The starting design was an 81-residue minibinder with three helices, set against a peptidylprolyl isomerase from Dimargaris cristalligena.

Target sequence: MGVDIKTIAEGYGPNPKQGQTVTIHYTSILPNGSKFDSSHDRNCPSSFVVGRGKVIRGWEEAVLKMKKGGKAWLTVTPDYGFGSRGSLPIIPPNSKLIFDFELIDIK

Starting binder sequence: MDEKEYKKYLKALKRLEKRFIKEYGISKKEFYEILFERSGGGGLAEIYEILHYELKEEDPEAYKKEMKELKEFFKRRLKKR

This is the structural model for those sequences.
Amino acid sequence: MGVDIKTIAEGYGPNPKQGQTVTIHYTSILPNGSKFDSSHDRNCPSSFVVGRGKVIRGWEEAVLKMKKGGKAWLTVTPDYGFGSRGSLPIIPPNSKLIFDFELIDIK
Amino acid sequence: MDEKEYKKYLKALKRLEKRFIKEYGISKKEFYEILFERSGGGGLAEIYEILHYELKEEDPEAYKKEMKELKEFFKRRLKKR
Repeated sequence: MGVDIKTIAEGYGPNPKQGQTVTIHYTSILPNGSKFDSSHDRNCPSSFVVGRGKVIRGWEEAVLKMKKGGKAWLTVTPDYGFGSRGSLPIIPPNSKLIFDFELIDIK
Repeated sequence: MDEKEYKKYLKALKRLEKRFIKEYGISKKEFYEILFERSGGGGLAEIYEILHYELKEEDPEAYKKEMKELKEFFKRRLKKR
């Protein structure tokens, strides 16, 4: 499946396109419920250019289906996340990942 | 990692943030933009070895390697400006 998007708030306007810069807030959660990262905890949203392969595939695909101001619960299969390698010791091999995702801005 | 442990690593990250802001003359926003570009969405997980050493002073060789790589990434990214 890759990424499952459960919309919490739809947002407005057009979806992001390849080459645009998106700004997000997120909380990253392992399947056991443990948080391992959050942009909220550092009071600083994160940004990336869509389509540059600089973030996990699940995020790249999810933002293309979201709108500015949108919020979603993302469930990302390992092949769209950190795969069989994971990011030890925090992210085990073959981890499904859960994200509380907010698309703040598109430029 | 449980919530108590997560908060310790978060505190270590904020110390690293302040150090890099001072050393490279960048904003908090720039620090996290560059760190995020390197991490690919892995966040704390992608710099765990650095934060682990900052917190517990274990495995100094892994720390030296990871810190050198992180500083080189920051230097390259900032040089393009």

All structures, and every gain, loss or tie in binding described here, were computed rather than measured. The binder's first helix lay along target residues Lys35 to Asp41. Its second placed Tyr32 against target Arg42 and Cys44, and Phe36 among target Tyr26, Ser46, Ser47, Phe48, Val55 and Trp59. A glycine-rich loop then passed target Ile56, and the third helix met the target loop spanning Ser87 to Ile91. This design was the first reference. Each variant was built on and compared with the current reference, and mutations always refer to the binder.

With glutamate in place of Met1, predicted association with the target was on par with the reference. The methionine's packing on target Ile90 disappeared, while binder Asp2 gained a hydrogen bond to target Ser34, possibly in compensation. The mutation was not kept.

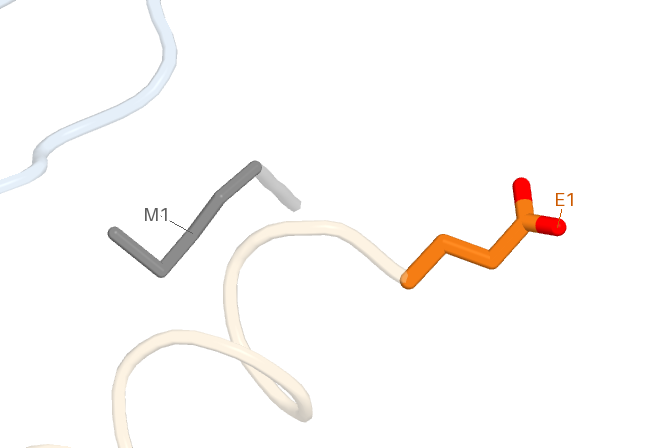
Glutamate in place of Met1, with the old binder laid onto the new pose; close-ups show old side chains gray, new ones orange and target residues blue, though none is near enough here. Dashes in these pictures mark polar contacts in a single prediction; the text counts only contacts that most of the models share.

The binder bearing histidine in place of Tyr6 was predicted to stick better than the reference, and replaced it. The smaller ring still packed on target Lys35 and Phe36 but gave up Asp37 and the hydrogen bonds to Ser38 and Asp41. Those losses do not explain a gain, although new packing elsewhere might, including binder Ala45 on target Phe82.

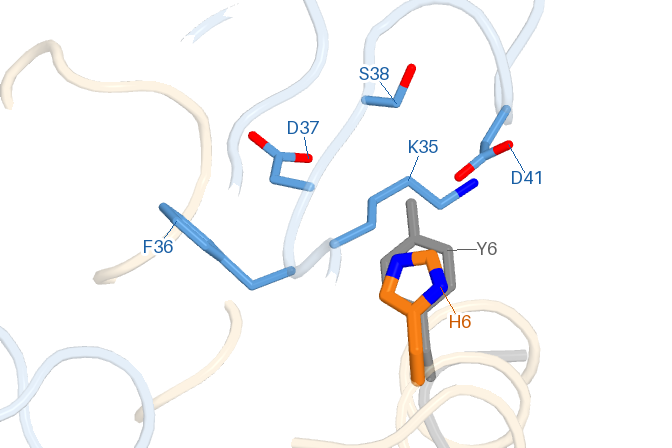
Histidine in place of Tyr6, with target Lys35, Phe36, Asp37, Ser38 and Asp41.

The variant with glutamine in place of Glu33 and lysine in place of Glu49 was a stronger predicted binder and became the reference. Glu33 had made no steady contact, whereas the neutral glutamine, which can donate as well as accept hydrogen bonds, packed on target Ser47 and bonded to its backbone. In the third helix, position 49 traded a hydrogen bond with target Ser87 for packing on Pro89, a surface suited to lysine's long aliphatic stem. Either mutation could have supplied the gain.

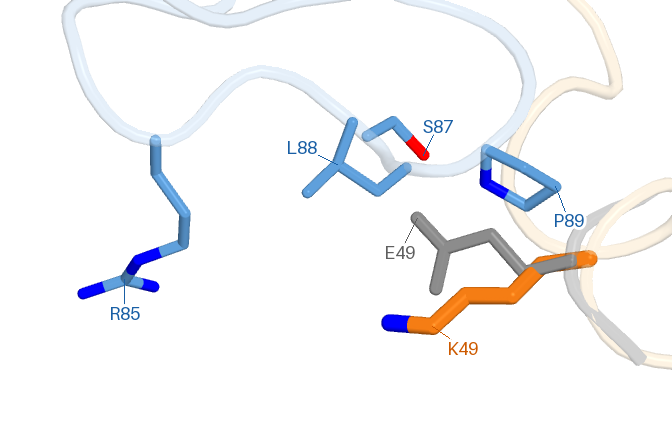
Lysine in place of Glu49, with target Arg85, Ser87, Leu88 and Pro89.

Introducing histidine in place of Phe36 and tryptophan in place of Gly41 greatly decreased predicted affinity, and both were discarded. No reliable pose emerged, so new contacts could not be assigned. A polar ring may have suited the largely hydrophobic pocket poorly, or tryptophan may have crowded a loop that had only skimmed target Lys54 to Ile56 and Phe82.

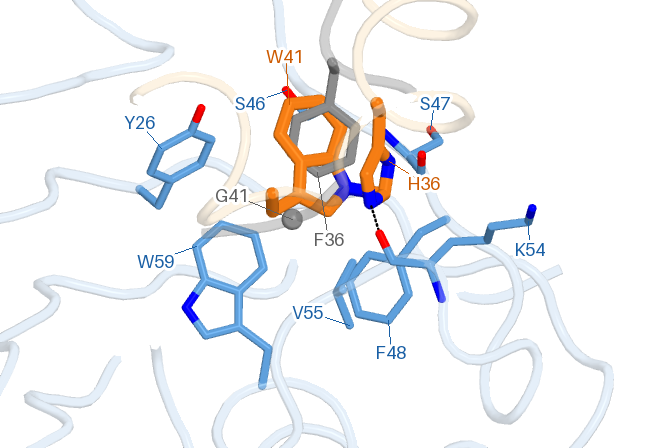
Histidine and tryptophan in place of Phe36 and Gly41, with target residues including Tyr26, Phe48, Lys54, Val55 and Trp59.

The binder with glutamate in place of Met1 and leucine in place of Gln33 was predicted to underperform the reference by a wide margin. Position 1 again left target Ile90, and leucine, whose side chain cannot hydrogen-bond, only grazed target Ser47. The earlier tie with Glu1 cast suspicion on the leucine, although that test had used a different background.

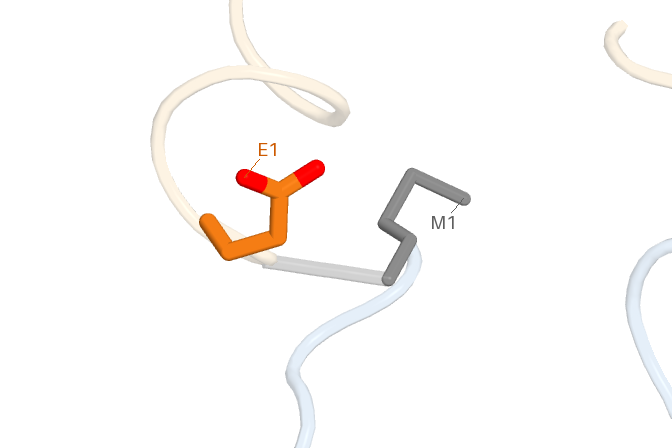
Glutamate in place of Met1, with the old binder laid onto the new pose and no target residue close enough to draw.

For the binder carrying valine in place of His6 and leucine in place of Phe36, modelled association was level with the reference, which stayed. Valine lost target Lys35 and hardly reached Asp41. Leucine held target Val55 and Trp59 but not Tyr26, Ser46 or Phe48. Its partial hydrophobic fit may have sufficed alongside new contacts, including a backbone hydrogen bond between binder Gly40 and target Ile56.

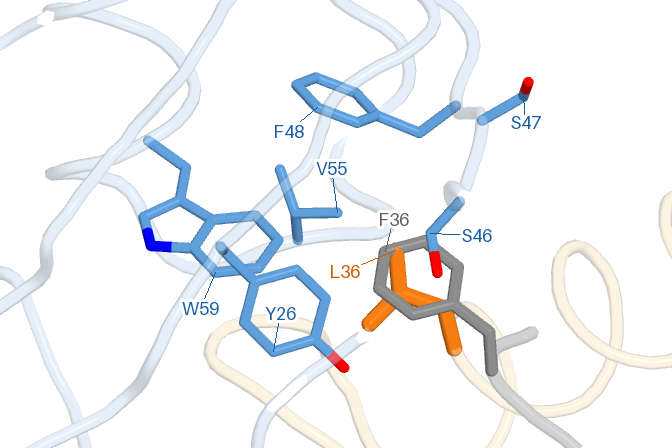
Leucine in place of Phe36, with target Tyr26, Ser46, Ser47, Phe48, Val55 and Trp59.

The binder bearing alanine in place of Tyr9 was expected to stick less well than the reference. This first-helix tyrosine had packed on target Ile90, which a methyl group could not reach, and binder Tyr48 also lost target Phe36. The ring probably helped support packing around this hydrophobic patch, and it was retained.

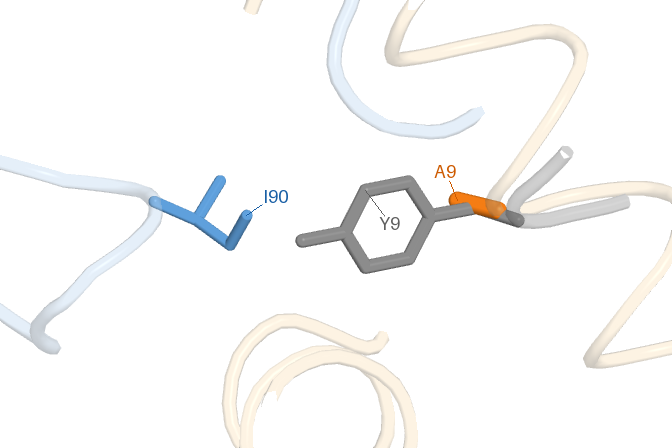
Alanine in place of Tyr9, with target Ile90.

The variant with tyrosine in place of His6 and histidine in place of Ala45 was a stronger predicted binder, and both mutations were carried forward. The restored tyrosine again spanned target Lys35 to Asp37 and hydrogen-bonded to Asp41 and the Ser38 backbone. Ala45, at the start of the third helix, had packed only on target Ile91, while histidine also reached Phe82, Ser87 and Ile90. Histidine had earlier been favored at position 6, so the fuller fit at 45 was a plausible source of the gain, though it was not tested alone.

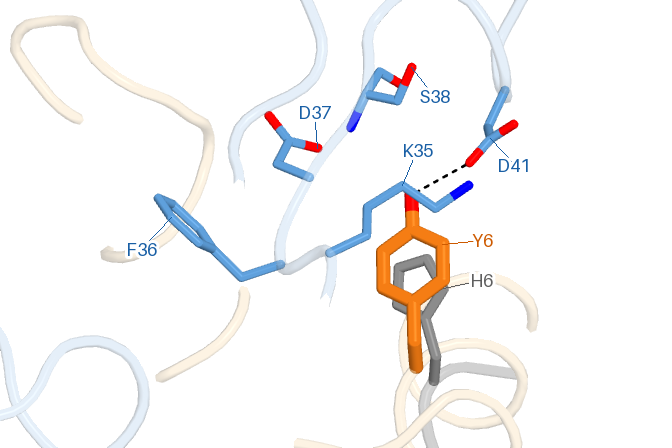
Tyrosine in place of His6, with target Lys35, Phe36, Asp37, Ser38 and Asp41.

Introducing glutamate in place of Asp2 left predicted affinity essentially unchanged, and aspartate stayed. Neither acid made steady target contact from the N-terminal loop. A hydrogen bond from binder Lys14 to the target Asp41 backbone disappeared without evident cost.

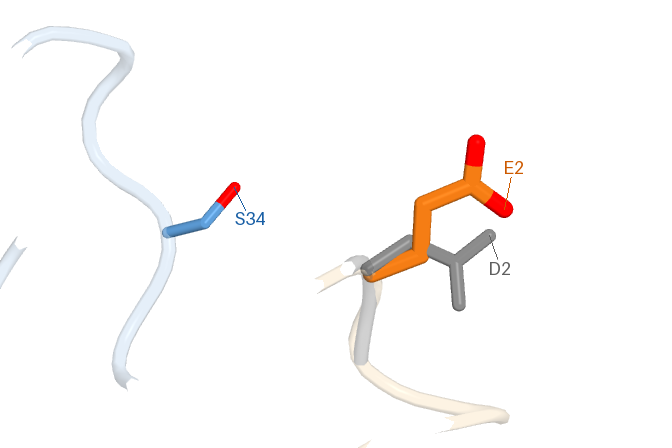
Glutamate in place of Asp2, with target Ser34.

The binder with aspartate in place of Glu46 was predicted to outbind the reference and succeeded it. The shorter acid gave up its hydrogen bond to target Ser87, barely reaching that residue. However, binder His45 now bonded to Ser87, while leaving target Ile90, and binder Gly40 formed a backbone hydrogen bond with target Ile56. The benefit thus seemed indirect, perhaps from letting neighboring residues settle.

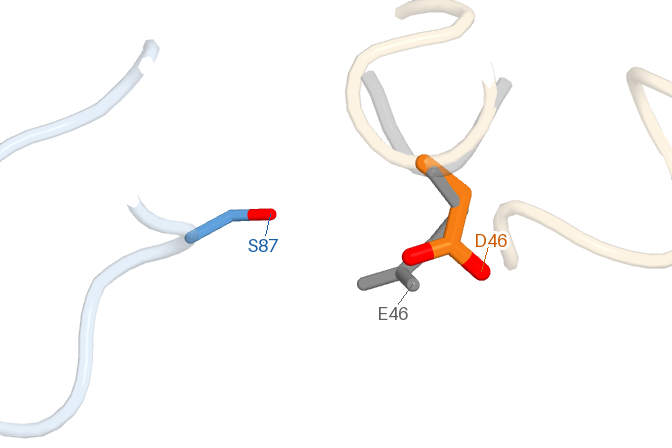
Aspartate in place of Glu46, with target Ser87.

For the binder carrying asparagine in place of Lys28 and isoleucine in place of Phe36, computed association was strongly disfavored relative to the reference. In the second helix, Asn28 packed on target Cys44 but lacked the lysine's hydrogen bond to the Arg42 backbone. Isoleucine kept only target Trp59, and binder Gln33 and His45 lost their hydrogen bonds. Branching close to the backbone may have fitted the pocket worse than leucine had, but the mutations were not separated.

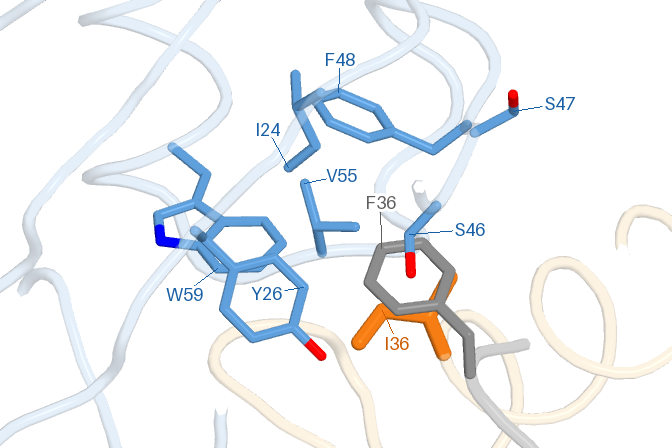
Isoleucine in place of Phe36, with target residues including Tyr26, Phe48, Val55 and Trp59.

The binder bearing glutamate in place of Asp46 and isoleucine in place of Tyr48 was predicted to stick worse than the reference. Glu46 only brushed target Ser87, and binder His45 lost its bond there. Ile48, in the third helix, packed on target Phe36 and Ile90 but lost Asp37, having no hydroxyl to bond with it. Undoing the earlier gain at 46 could alone have accounted for the decline.

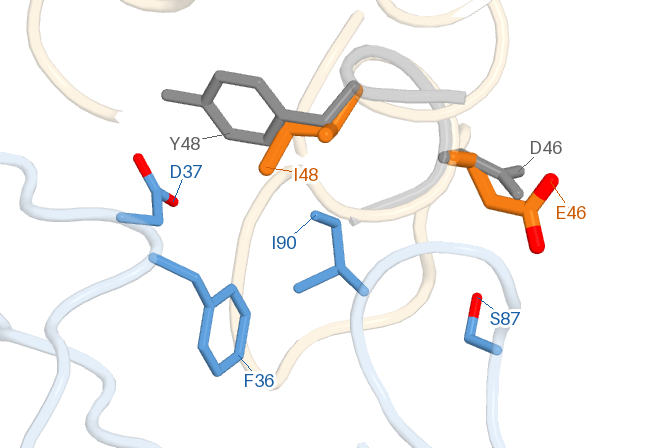
Isoleucine and glutamate in place of Tyr48 and Asp46, with target Phe36, Asp37, Ser87 and Ile90.

The variant with leucine in place of Met1 and leucine in place of Gly40 was a much weaker predicted binder than the reference. Leu1 kept target Ser34 and Ile90, losing only Phe36. Leu40 lost the backbone hydrogen bond to target Ile56 and gained little packing. The loop may have needed a conformation accessible mainly to glycine, although this mutation was not isolated.

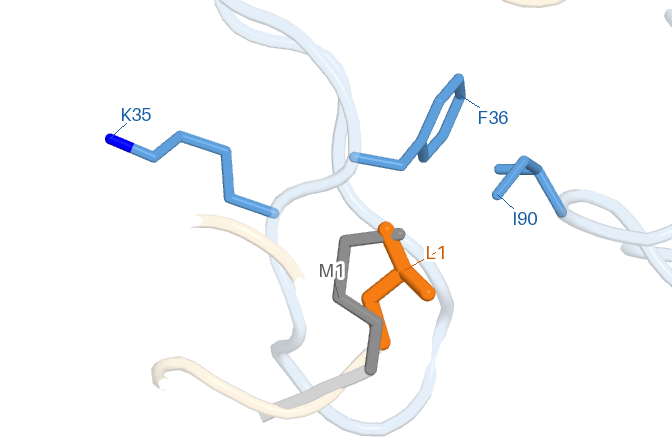
Leucine in place of Met1, with target Lys35, Phe36 and Ile90.

Introducing serine in place of Phe36 and alanine in place of His45 sharply decreased modelled affinity. The small, polar serine made only glancing contact with target Ser46 and Lys54, presumably leaving the pocket empty. Alanine kept target Phe82 and Ile91 but lost Ser87. Both losses may have contributed, and the reference stood.

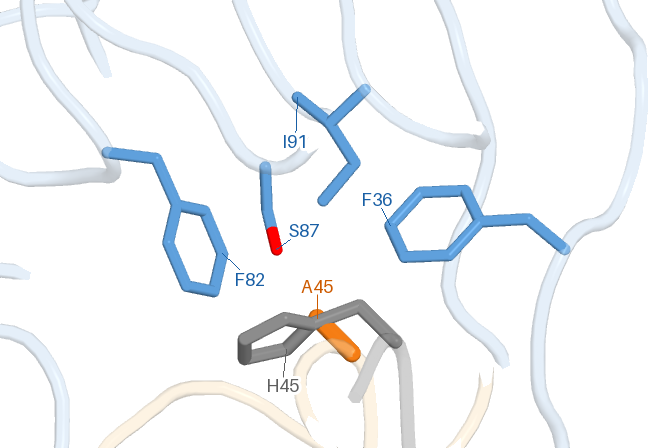
Alanine in place of His45, with target Phe36, Phe82, Ser87 and Ile91.

The binder with alanine in place of Leu10 matched the reference in predicted binding and was not adopted. This first-helix position lost its packing on target Asp41, as binder Lys14 did its hydrogen bond. Leucine against a charged residue had apparently contributed little.

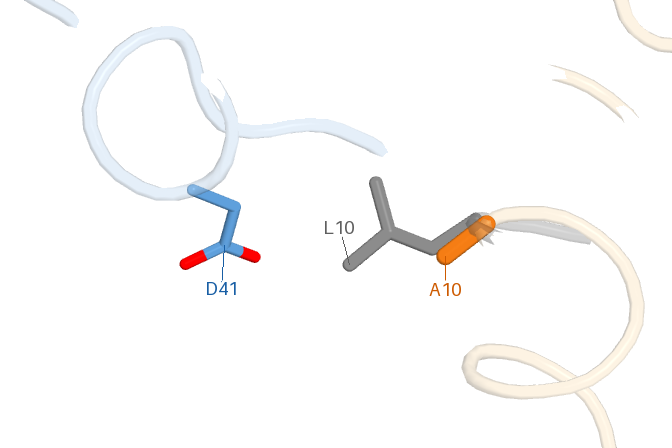
Alanine in place of Leu10, with target Asp41.

For the binder carrying proline in place of Leu10 and arginine in place of Gly42, predicted association was heavily disfavored. Proline lost target Asp41, but so had the tolerated alanine, making helix distortion a likelier liability. Arginine exchanged the glycine's backbone hydrogen bond to target Ser28 for packing on Ile56 and Phe82, bringing a charge to a hydrophobic surface. Either could have been responsible, and neither was kept.

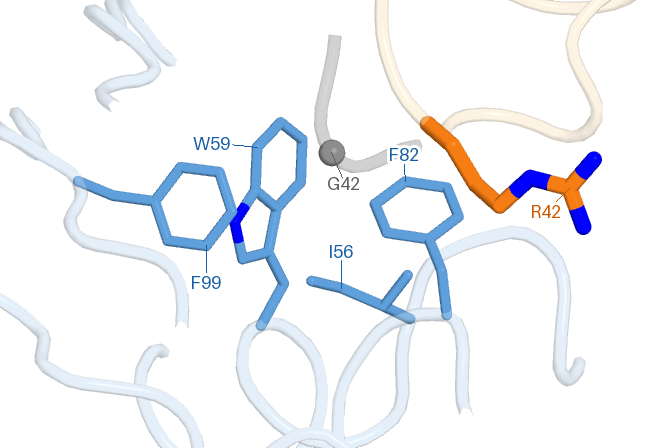
Arginine in place of Gly42, with target Ile56, Trp59, Phe82 and Phe99.

The binder bearing tyrosine in place of Phe36 was predicted to stick far worse than the reference. The ring packed on the same target residues, Tyr26, Ser46, Phe48, Val55 and Trp59, so the contacts did not explain the drop. The added hydroxyl may have been crowded, or buried without a partner.

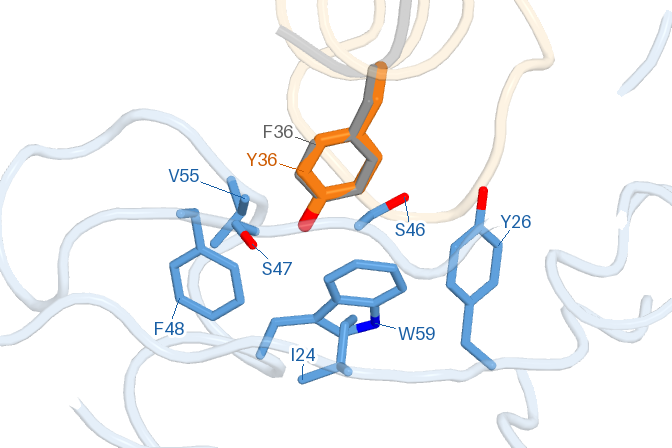
Tyrosine in place of Phe36, with target residues including Ile24, Tyr26, Phe48, Val55 and Trp59.

The variant with glutamine in place of Phe36 was a much weaker predicted binder than the reference. The amide hydrogen-bonded to target Ser46 and the Ser47 backbone but abandoned the hydrophobic packing. Polar bonds at the pocket's edge apparently could not replace a nonpolar group inside it.

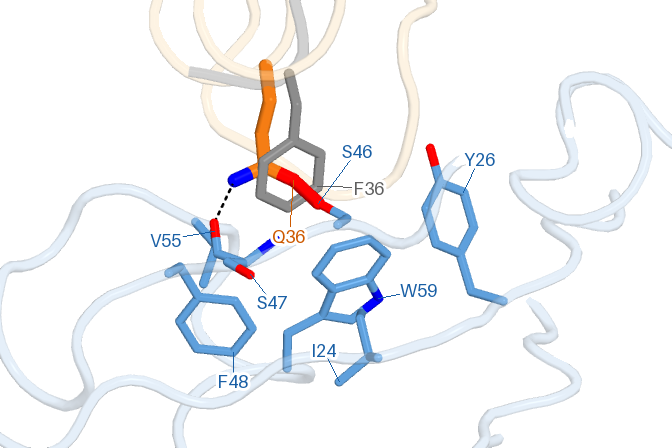
Glutamine in place of Phe36, with target residues including Tyr26, Ser46, Ser47, Phe48 and Trp59.

The best design overall was therefore the reference established by aspartate in place of Glu46. It differed from the start at Gln33, His45, Asp46 and Lys49, had a confidently modelled interface, and was predicted to bind far better.

Final binder sequence: MDEKEYKKYLKALKRLEKRFIKEYGISKKEFYQILFERSGGGGLHDIYKILHYELKEEDPEAYKKEMKELKEFFKRRLKKR

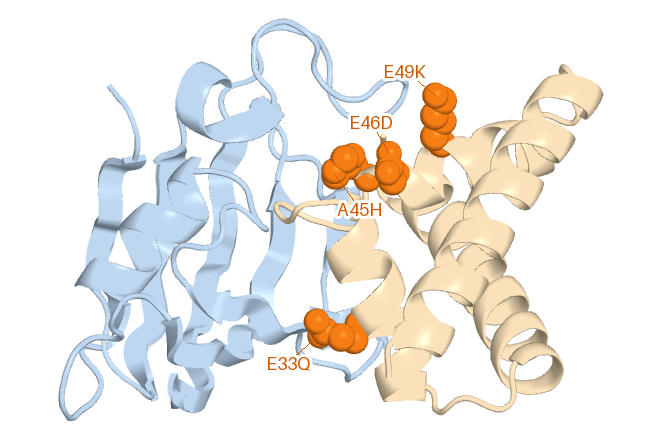
The final complex, with the target pale blue, the binder pale orange and side chains that differ from the start as orange spheres.

For this target, the predictions favored, above all, phenylalanine at binder position 36, in the pocket formed by target Tyr26, Phe48, Val55 and Trp59. Leucine was tolerated in one paired variant, whereas tyrosine and glutamine were strongly disfavored alone, as were histidine, serine and isoleucine alongside other mutations. The favored designs kept glycine at binder positions 40 to 42, with backbone hydrogen bonds to target Ile56 and Ser28. Every variant that added bulk there fared much worse, though each carried a second mutation.

Around this core, the predictions favored a hydrogen-bonding glutamine at binder position 33 facing target Ser47, histidine at 45 against target Phe82, Ser87 and Ile91, the shorter acid at 46, and lysine at 49 on target Pro89. Among these, only Asp46 was tested alone. They also favored keeping binder Tyr9 and, less certainly, Tyr48 near target Ile90. Binder positions 1, 2, 6 and 10 appeared more permissive, although proline in the first helix remained a risk to avoid.